# Mutating a minibinder against YjbR

The target is a YjbR protein from Actinomycetota, and the sequence used here may be a single domain of it.

Target sequence: MGLRTVRGVSVDEALRMVLMLPEVDQRQHGKDIGFRVRDRAFAYLCAYDLTMLVKASREDTAALVEDDPRAYKKARASGRIGWVQVRLRKAHEDELGDLITEAWRMTAPPLIVARADLPLC

The starting binder is a helical miniprotein of 69 residues.

Starting sequence: RPKTLLAIRFALRRVARSDDSAAEPMASRESLEEYFRRLVEEAGYDASDYQVQETRRLILAYREEIASQ

The two are predicted to dock like this:
């Protein structure tokens, strides 16, 4: 059907977006669900708060928070890499998908990323 | 501060949806392609950059999905 035009991503939708990425491992830790690729975390889902914490560059985080402070907040930063907090009730599904994919790409080993980018006939 | 390619992609998605406010509005006579080019140039990216071309390809696919409804 048509593109999603309203804000809001359910916990189940967020889970599906993350778990369809290559070689993602889900790990429960208390109330949170952590997502890793080859033992490195790139996202966390806090179902009780309806938020996600997604790895992002400092530049991306700053730009997103500036453009949409309802959906995105700066969580923390260390060096060039930080974490953006995403409020699921305020986010657009397509934007969250892009964020999650980029976090995975910057975390996964280069060979895994390259294999995912290669066109298949 | 200059936008990143990810922030440009989000701006494009918002104006293409036409039911949400973008941080930078599209001009009334500006096409989505012209809007994308303007944001890229304002941010200082080279239009031939691979990541810019990937973003453009995604936007064209997005528009095709809407048109096929």
């Amino acid at each position: 059907m048509g593109l999603r035009t309203v804000r809001g991503v359910s916990v189940d939708e967020a889970l599906r977006m993350v778990l369809m990425l290559p070689e993602v491992d889900q790990r429960q830790h208390g109330k949170d669900i952590g997502f890793r690729v080859r033992d490195r975390a790139f996202a966390y889902l806090c179902a009780y708060d309806l938020t996600m914490l997604v790895k992002a560059s400092r530049e991306d985080t700053a730009a997103l928070v500036e453009d949409d402070p309802r959906a995105y907040k700066k969580a923390r930063a260390s060096g060039r890499i930080g974490w953006v907090q995403v409020r699921l009730r305020k986010a657009h599904e397509d934007e969250l998908g892009d964020l999650i994919t980029e976090a995975w790409r910057m975390t996964a080993p280069p060979l895994i990323v390259a294999r995912a980018d290669l066109p298949l006939c | 501060r200059p936008k990143t390619l990810l922030a440009i992609r989000f701006a494009l998605r918002r104006v293409a949806r036409s039911d949400d406010s973008a941080a930078e509005p599209m001009a009334s006579r500006e096409s989505l392609e012209e809007y994308f080019r303007r944001l890229v140039e304002e941010a200082g990216y080279d239009a031939s950059d691979y990541q810019v071309q990937e973003t453009r390809r995604l936007i064209l696919a997005y528009r095709e999905e809407i048109a096929s409804q």

The site on the target is mostly helical. One stretch runs from Glu59 to Asp68 and another from Asp94 to Arg105, with Tyr72 on a strand and His92 and the N-terminal residues in loops. Its surface mixes many acidic side chains with leucines such as Leu64 and Leu99.

All structures and binding effects here are computed predictions, not experimental measurements. Each variant carries mutations in the binder and is compared with the parent sequence, the best design up to that point.

## Variant 1: phenylalanine 10 to arginine

Phe10, in the binder's first helix, rests against the target's Leu64, Tyr72, Glu95, Asp98 and Leu99. Arginine here is predicted to diminish binding severely, and the mutation is dropped.

The variant has no reliably modelled position on the target, so its contacts cannot be read. Although acids lie nearby, the ring covers a partly hydrophobic patch that probably suits a charged group poorly.

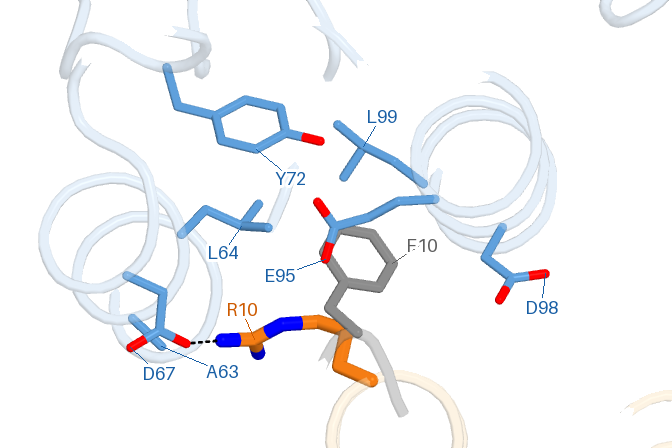
Phenylalanine 10 to arginine near the target's Leu64, Tyr72, Glu95 and Leu99, with the old side chain gray, the new one orange and target residues blue. The close-ups each come from a single predicted structure, whose polar contacts are dashed; the text counts only contacts that most of the models share.

## Variant 2: glutamine 69 to asparagine

Gln69, the binder's C-terminal residue, only grazes the target's Leu3. The shorter amide is predicted to be tolerated, with no real gain, so the parent stays.

Asn69 brushes the target's Met1 instead. Trading one glancing contact for another seems to matter little.

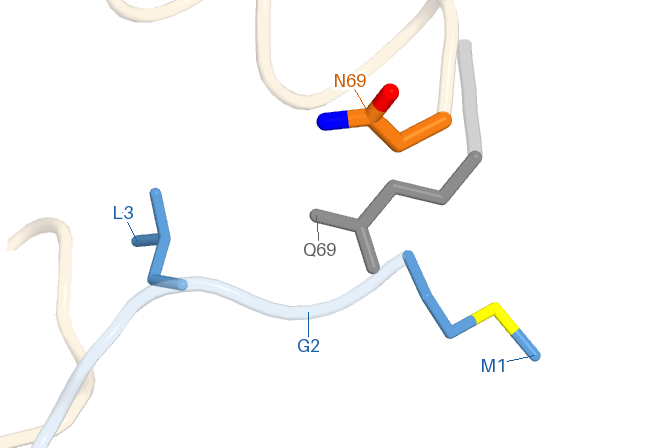
Glutamine 69 to asparagine beside the target's Met1, Gly2 and Leu3.

## Variant 3: alanine 11 to arginine

Ala11 lies in the first helix and makes no stable contact with the target. The mutation is predicted to boost binding, and this variant becomes the parent.

Arg11 forms a salt bridge with the target's Asp67. The long cationic side chain reaches an acid that alanine cannot, probably adding an interaction without sacrificing one.

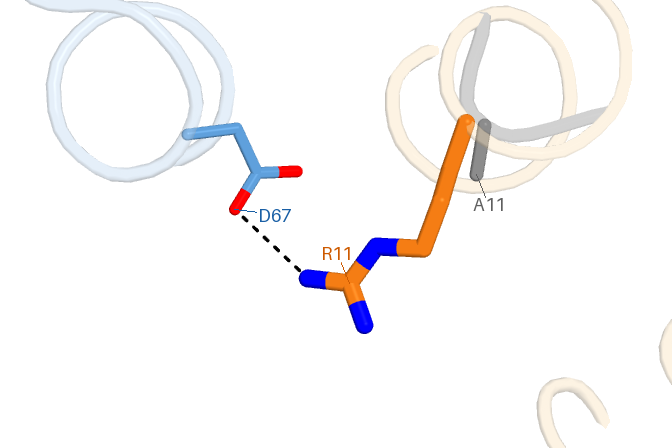
Alanine 11 to arginine next to the target's Asp67.

## Variant 4: arginine 1 to methionine and arginine 29 to isoleucine

Arg1, at the binder's N-terminus, forms a salt bridge with the target's Glu66, while Arg29 in the second helix has no lasting contact. Together the mutations are predicted to be advantageous, and both are carried forward.

Neither new residue engages the target. Elsewhere, the binder's Tyr50 now lies against the target's Arg105 and its Gln51 hydrogen-bonds to Glu102, while its Phe10 loses touch with Leu99. A small shift in how the binder sits may be responsible, but neither mutation can be credited alone.

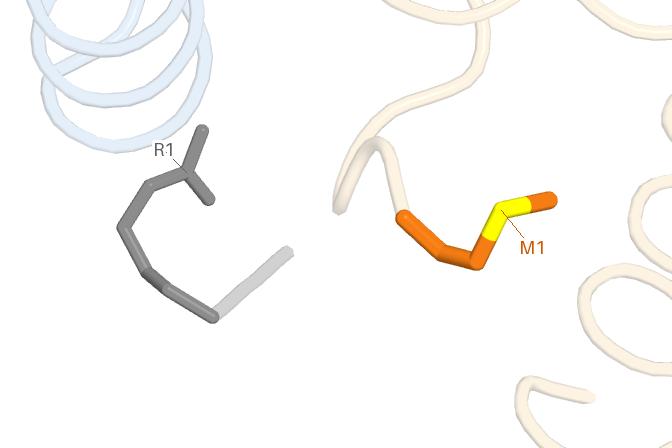
Arginine 1 to methionine, with the old binder overlaid on the new pose and no target residue near enough to draw.

## Variant 5: leucine 6 to asparagine

Leu6, in the first helix, leans on the target's Asp60 and Leu64. Asparagine is predicted to diminish binding, and leucine is retained.

Asn6 still touches Asp60 and even hydrogen-bonds to it, but no longer reaches Leu64. The binder's Phe10 also shifts, leaving the target's Tyr72 and Asp98 for Leu99. The hydrogen bond apparently fails to repay the lost hydrophobic packing.

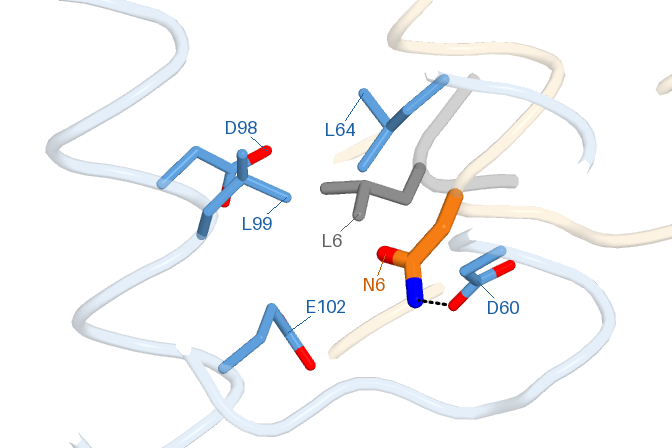
Leucine 6 to asparagine among the target's Asp60, Leu64, Asp98, Leu99 and Glu102.

## Variant 6: serine 68 to alanine

Ser68 ends the binder's third helix and does not hold on to the target. Predicted binding is essentially unchanged with alanine, which is not adopted.

Ala68 makes no contact either, so the interface probably has no use for the hydroxyl.

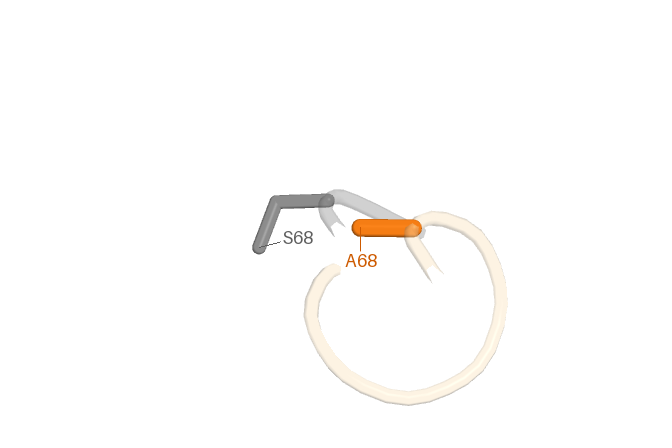
Serine 68 to alanine, with no target residue close enough to show.

## Variant 7: tyrosine 62 to leucine

Tyr62, in the third helix, touches the target's Leu3 in the starting design but has no steady partner in the current parent. Leucine is predicted to boost binding and joins the parent sequence.

Leu62 also stays clear of the target, so the contacts do not explain the gain. Leucine favors helices and might help the binder's own fold, but that is conjecture.

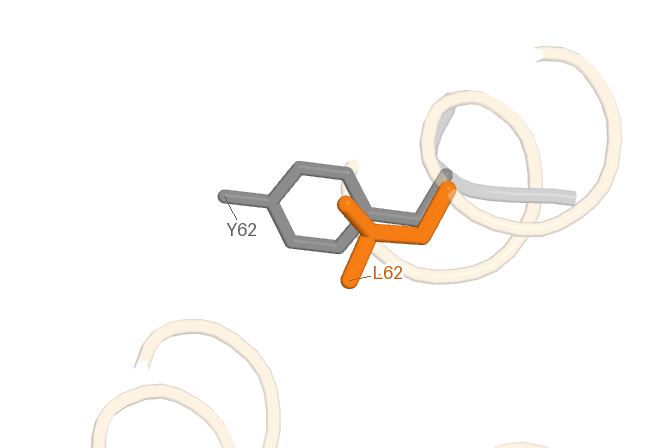
Tyrosine 62 to leucine, with no target residue within drawing range.

## Variant 8: glutamate 30 to arginine

Glu30 sits in the second helix without a target partner. The charge reversal is predicted to be neutral, and the parent is unchanged.

Arg30 finds no partner either, and a new salt bridge between the binder's Glu65 and the target's Arg4 brings no evident benefit. Added positive charge seems of little use where it meets no acid.

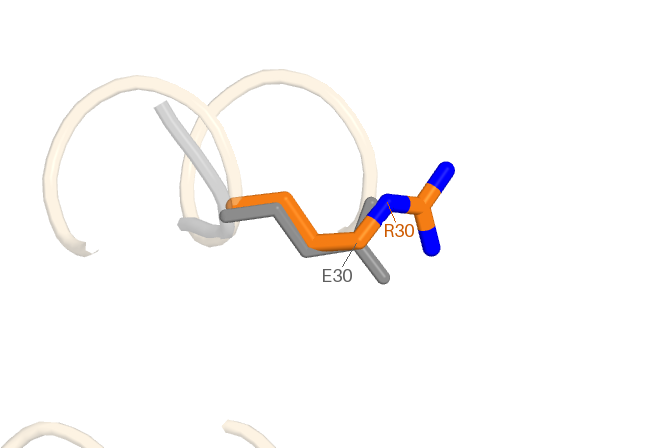
Glutamate 30 to arginine, with no target residue nearby to draw.

## Variant 9: arginine 13 to serine

Arg13, in the first helix, lies against the target's Asp94 and forms salt bridges with Asp94 and Asp98. Serine is predicted to be damaging and is discarded.

Ser13 only skims the target's Leu3 and Asp94. Packing is also lost between the binder's Leu6 and the target's Asp98, and between its Arg11 and Asp67. Serine likely lacks both the reach and the charge this position needs.

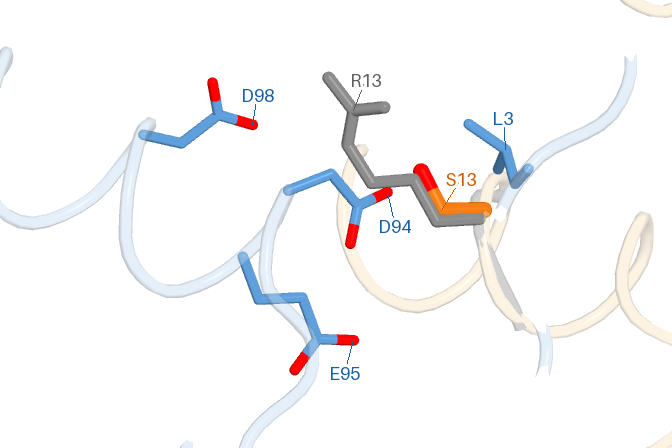
Arginine 13 to serine near the target's Leu3, Asp94, Glu95 and Asp98.

## Variant 10: serine 68 to alanine on a later parent

The same mutation is now made with Leu62 present, and Ser68 still has no target partner. It is predicted to leave binding about where it was, so serine stays.

Ala68 remains out of contact. The binder's Arg17 picks up packing against the target's Thr5, without apparent effect.

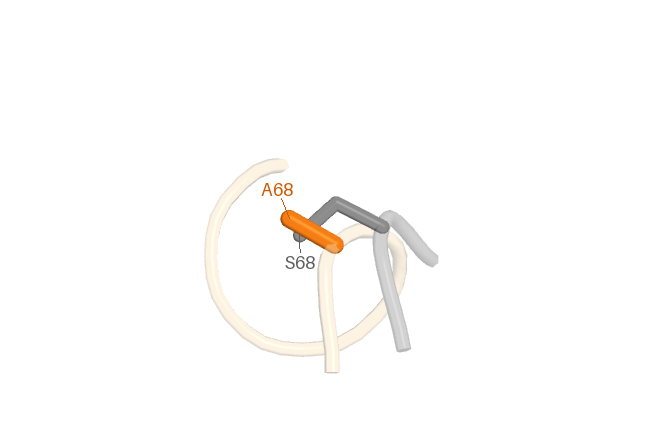
Serine 68 to alanine in this later parent, with no target residue close enough to draw.

## Variant 11: phenylalanine 10 to lysine and arginine 13 to lysine

In this parent, Phe10 contacts the target's Leu64, Tyr72 and Glu95, and Arg13 bridges its Asp94 and Asp98. The double mutation is predicted to be highly damaging, and neither lysine is kept.

The complex can no longer be modelled with confidence. Since arginine at position 10 has a similar effect by itself, replacing the ring with a charge may be enough to explain this. Whether lysine could serve at position 13 remains open.

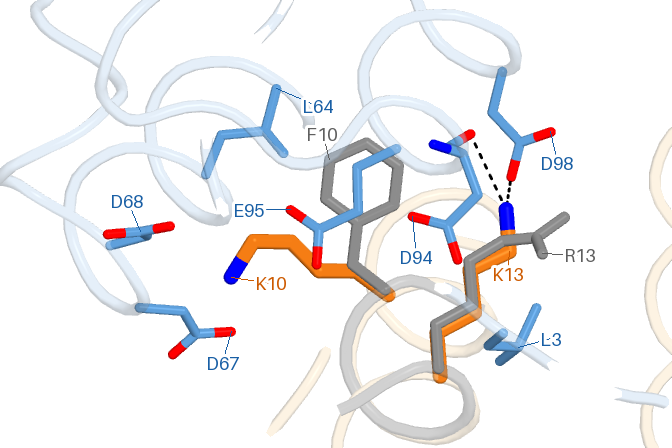
Phenylalanine 10 to lysine and arginine 13 to lysine near the target's Leu64, Asp94, Glu95 and Asp98.

## Variant 12: arginine 17 to methionine

Arg17, farther along the first helix, stacks against and hydrogen-bonds to the target's His92, and forms salt bridges with Asp94 and Glu95. Methionine is predicted to diminish binding, so arginine remains.

Met17 keeps the packing against His92 but none of the polar interactions. The binder's Arg13 also loses its bridge to the target's Asp94, while its Leu6 gains contact with Glu102. A long side chain seems insufficient here without the charged, hydrogen-bonding tip.

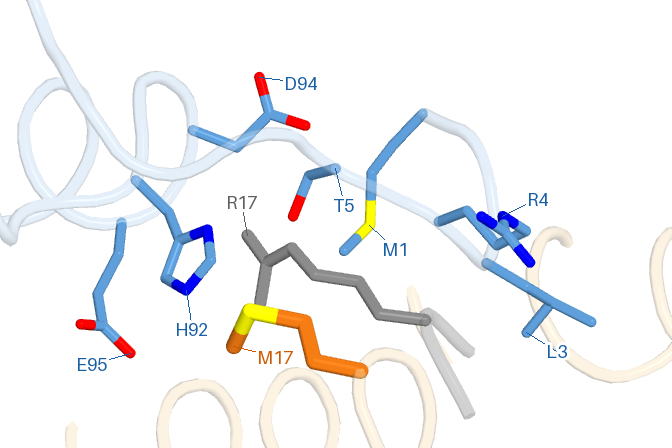
Arginine 17 to methionine beside the target's Thr5, His92, Asp94 and Glu95.

## Variant 13: glutamate 65 to serine

Glu65, late in the third helix, has no persistent target contact in the parent. Serine is predicted to be tolerated but offers no advantage, and is not taken up.

Ser65 is likewise unengaged, suggesting that the charge here is dispensable.

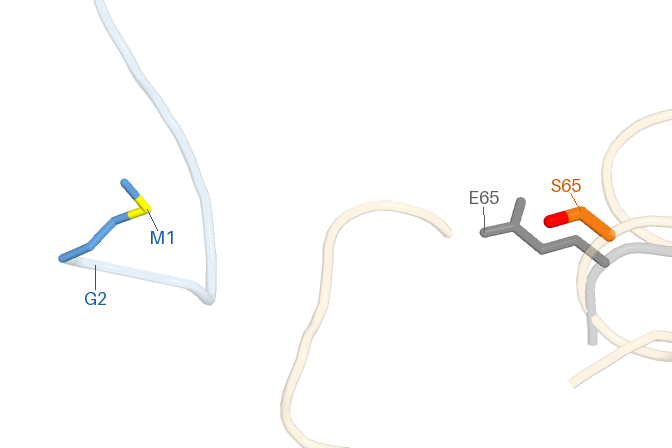
Glutamate 65 to serine near the target's Met1 and Gly2.

## Variant 14: glutamate 65 to leucine

The same unpartnered Glu65 now becomes hydrophobic. This is predicted to make little difference to binding, and glutamate stays.

Leu65 does not settle against the target. With acidic, small polar and nonpolar residues faring alike, the position appears permissive.

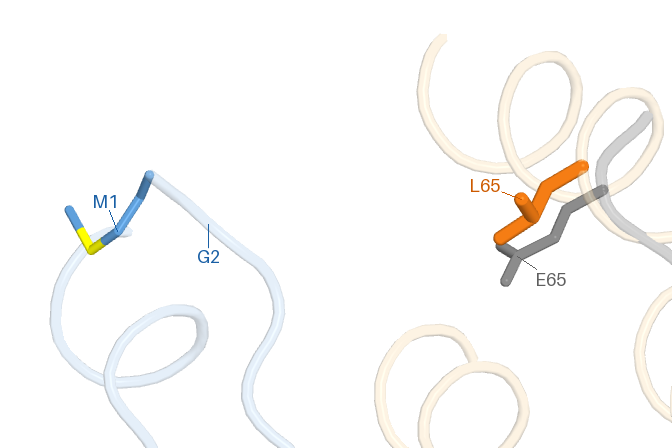
Glutamate 65 to leucine near the target's Met1 and Gly2.

## Variant 15: arginine 13 to valine

Arg13, which pairs with the target's Asp94 and Asp98, is replaced by a branched nonpolar residue. Valine is predicted to be damaging and is not carried forward.

Val13 makes only slight contact with Asp94. The binder's Arg9 and Leu6 both let go of the target's Asp98, and its Phe10 trades Tyr72 for Leu99. Polar serine and nonpolar valine both fall short, which points to the missing length and positive charge.

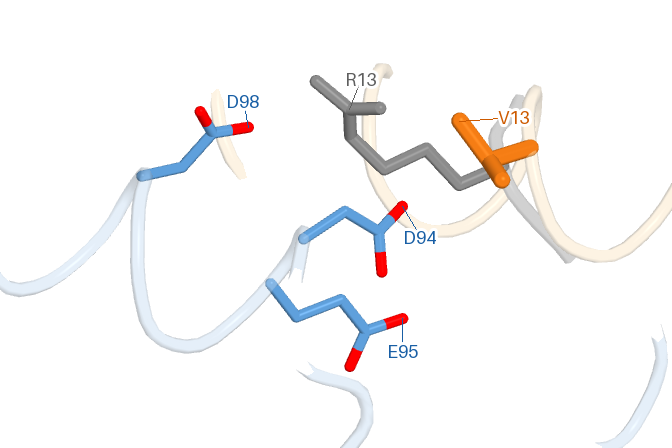
Arginine 13 to valine facing the target's Asp94, Glu95 and Asp98.

## Variant 16: glutamate 54 to lysine

Glu54, in the third helix, makes no regular contact with the target. Reversing its charge is predicted to be advantageous, and Lys54 enters the parent sequence.

Lys54 forms salt bridges with the target's Asp98 and Glu102. The binder's Arg9 now also bridges to Glu102, and its Arg13 and Arg17 gain packing against Asp98 and Thr5, respectively, though its Arg11 loses packing against Asp67. The mutation probably turns repulsion from the target's acids into attraction.

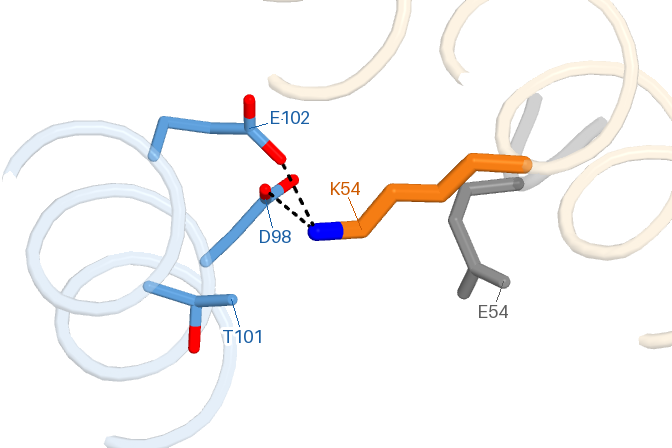
Glutamate 54 to lysine beside the target's Asp98, Thr101 and Glu102.

## Variant 17: glutamine 69 to glutamate

In the current parent, the terminal Gln69 has no steady hold on the target. Glutamate is predicted to have no appreciable effect, and the parent stands.

Glu69 grazes the target's Leu3, whose backbone gains a hydrogen bond from the binder's Glu65. These contacts between chain ends are probably too peripheral to matter.

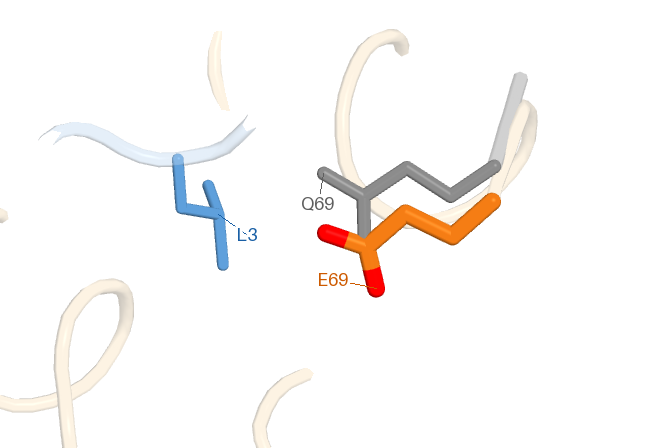
Glutamine 69 to glutamate near the target's Leu3.

## Variant 18: phenylalanine 36 to leucine and leucine 60 to arginine

Phe36 in the second helix and Leu60 in the third both lack stable target contacts. The pair of mutations is predicted to diminish binding sharply, and both are rejected.

No trustworthy bound arrangement emerges, and lost target contacts at these positions cannot explain why. The residues may support the binder's own hydrophobic core, which a smaller side chain or a buried charge could disturb. Their separate effects are unknown.

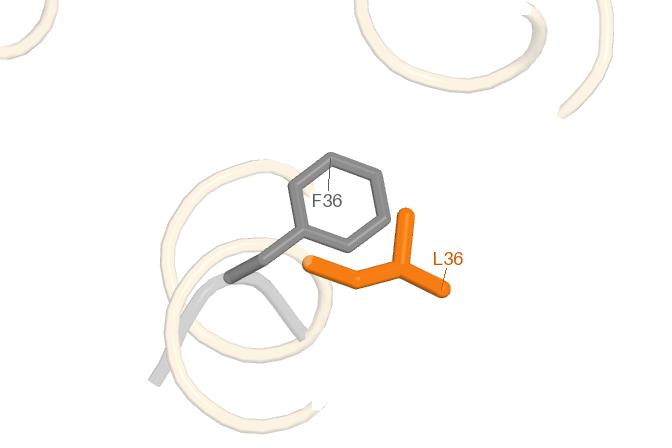
Phenylalanine 36 to leucine, with the variant overlaid on the earlier design's pose and no target residue near enough to draw.

## Variant 19: alanine 43 to asparagine

Ala43, in the second helix, does not engage the target. Asparagine is predicted to be tolerated without improving binding, so alanine is kept.

Asn43 is also out of contact, consistent with a position outside the interface.

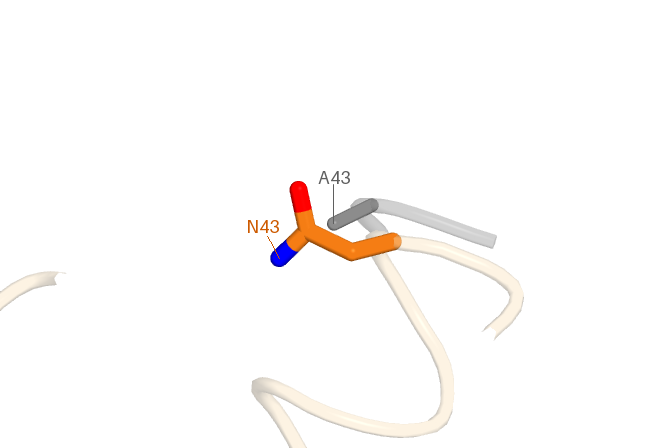
Alanine 43 to asparagine, with no target residue close enough to show.

## The resulting design

The best design is variant 16, which carries Met1, Arg11, Ile29, Lys54 and Leu62. It is predicted to bind far better than the starting binder, and its interface is modelled with confidence.

Final sequence: MPKTLLAIRFRLRRVARSDDSAAEPMASIESLEEYFRRLVEEAGYDASDYQVQKTRRLILALREEIASQ

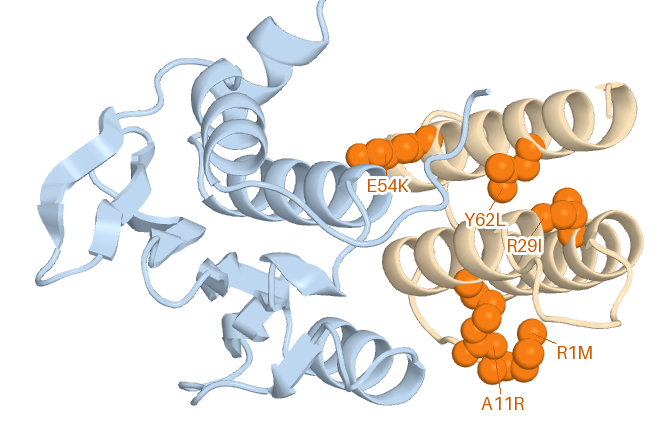
The whole final complex, with the target pale blue, the binder pale orange and side chains that differ from the start as orange spheres.

## What this target wants from a binder

The predictions favor a hydrophobic anchor surrounded by long, positively charged side chains. The binder's first helix supplies the anchor: Phe10 against the target's Leu64, Tyr72 and Glu95, supported by Leu6 near Asp60.

Around it, the predictions favor arginine at position 11 for the target's Asp67, at 13 for Asp94 and Asp98, and at 17 for His92, Asp94 and Glu95. From the third helix, lysine at 54 complements Asp98 and Glu102.

Other binder residues contribute modelled contacts but are never mutated, so their importance is untested. Thr4 meets the target's Glu59 and Asp60, Arg9 meets Asp98 and Glu102, Tyr50 meets Arg105, and Gln51 meets Glu102. Arg14 pairs with Asp68 and Glu95, despite lying near the target's like-charged Arg7.

The predictions argue against a positive charge at position 10, a small polar residue at 6, uncharged residues at 13 or 17, and an acid at 54. They also favor preserving Phe36 and Leu60, since changing them together is costly even without target contacts. The substitutions tried at positions 30, 43, 65, 68 and 69 make little predicted difference. Positive charge appears to help where it can reach one of the target's acids while leaving the hydrophobic anchor intact.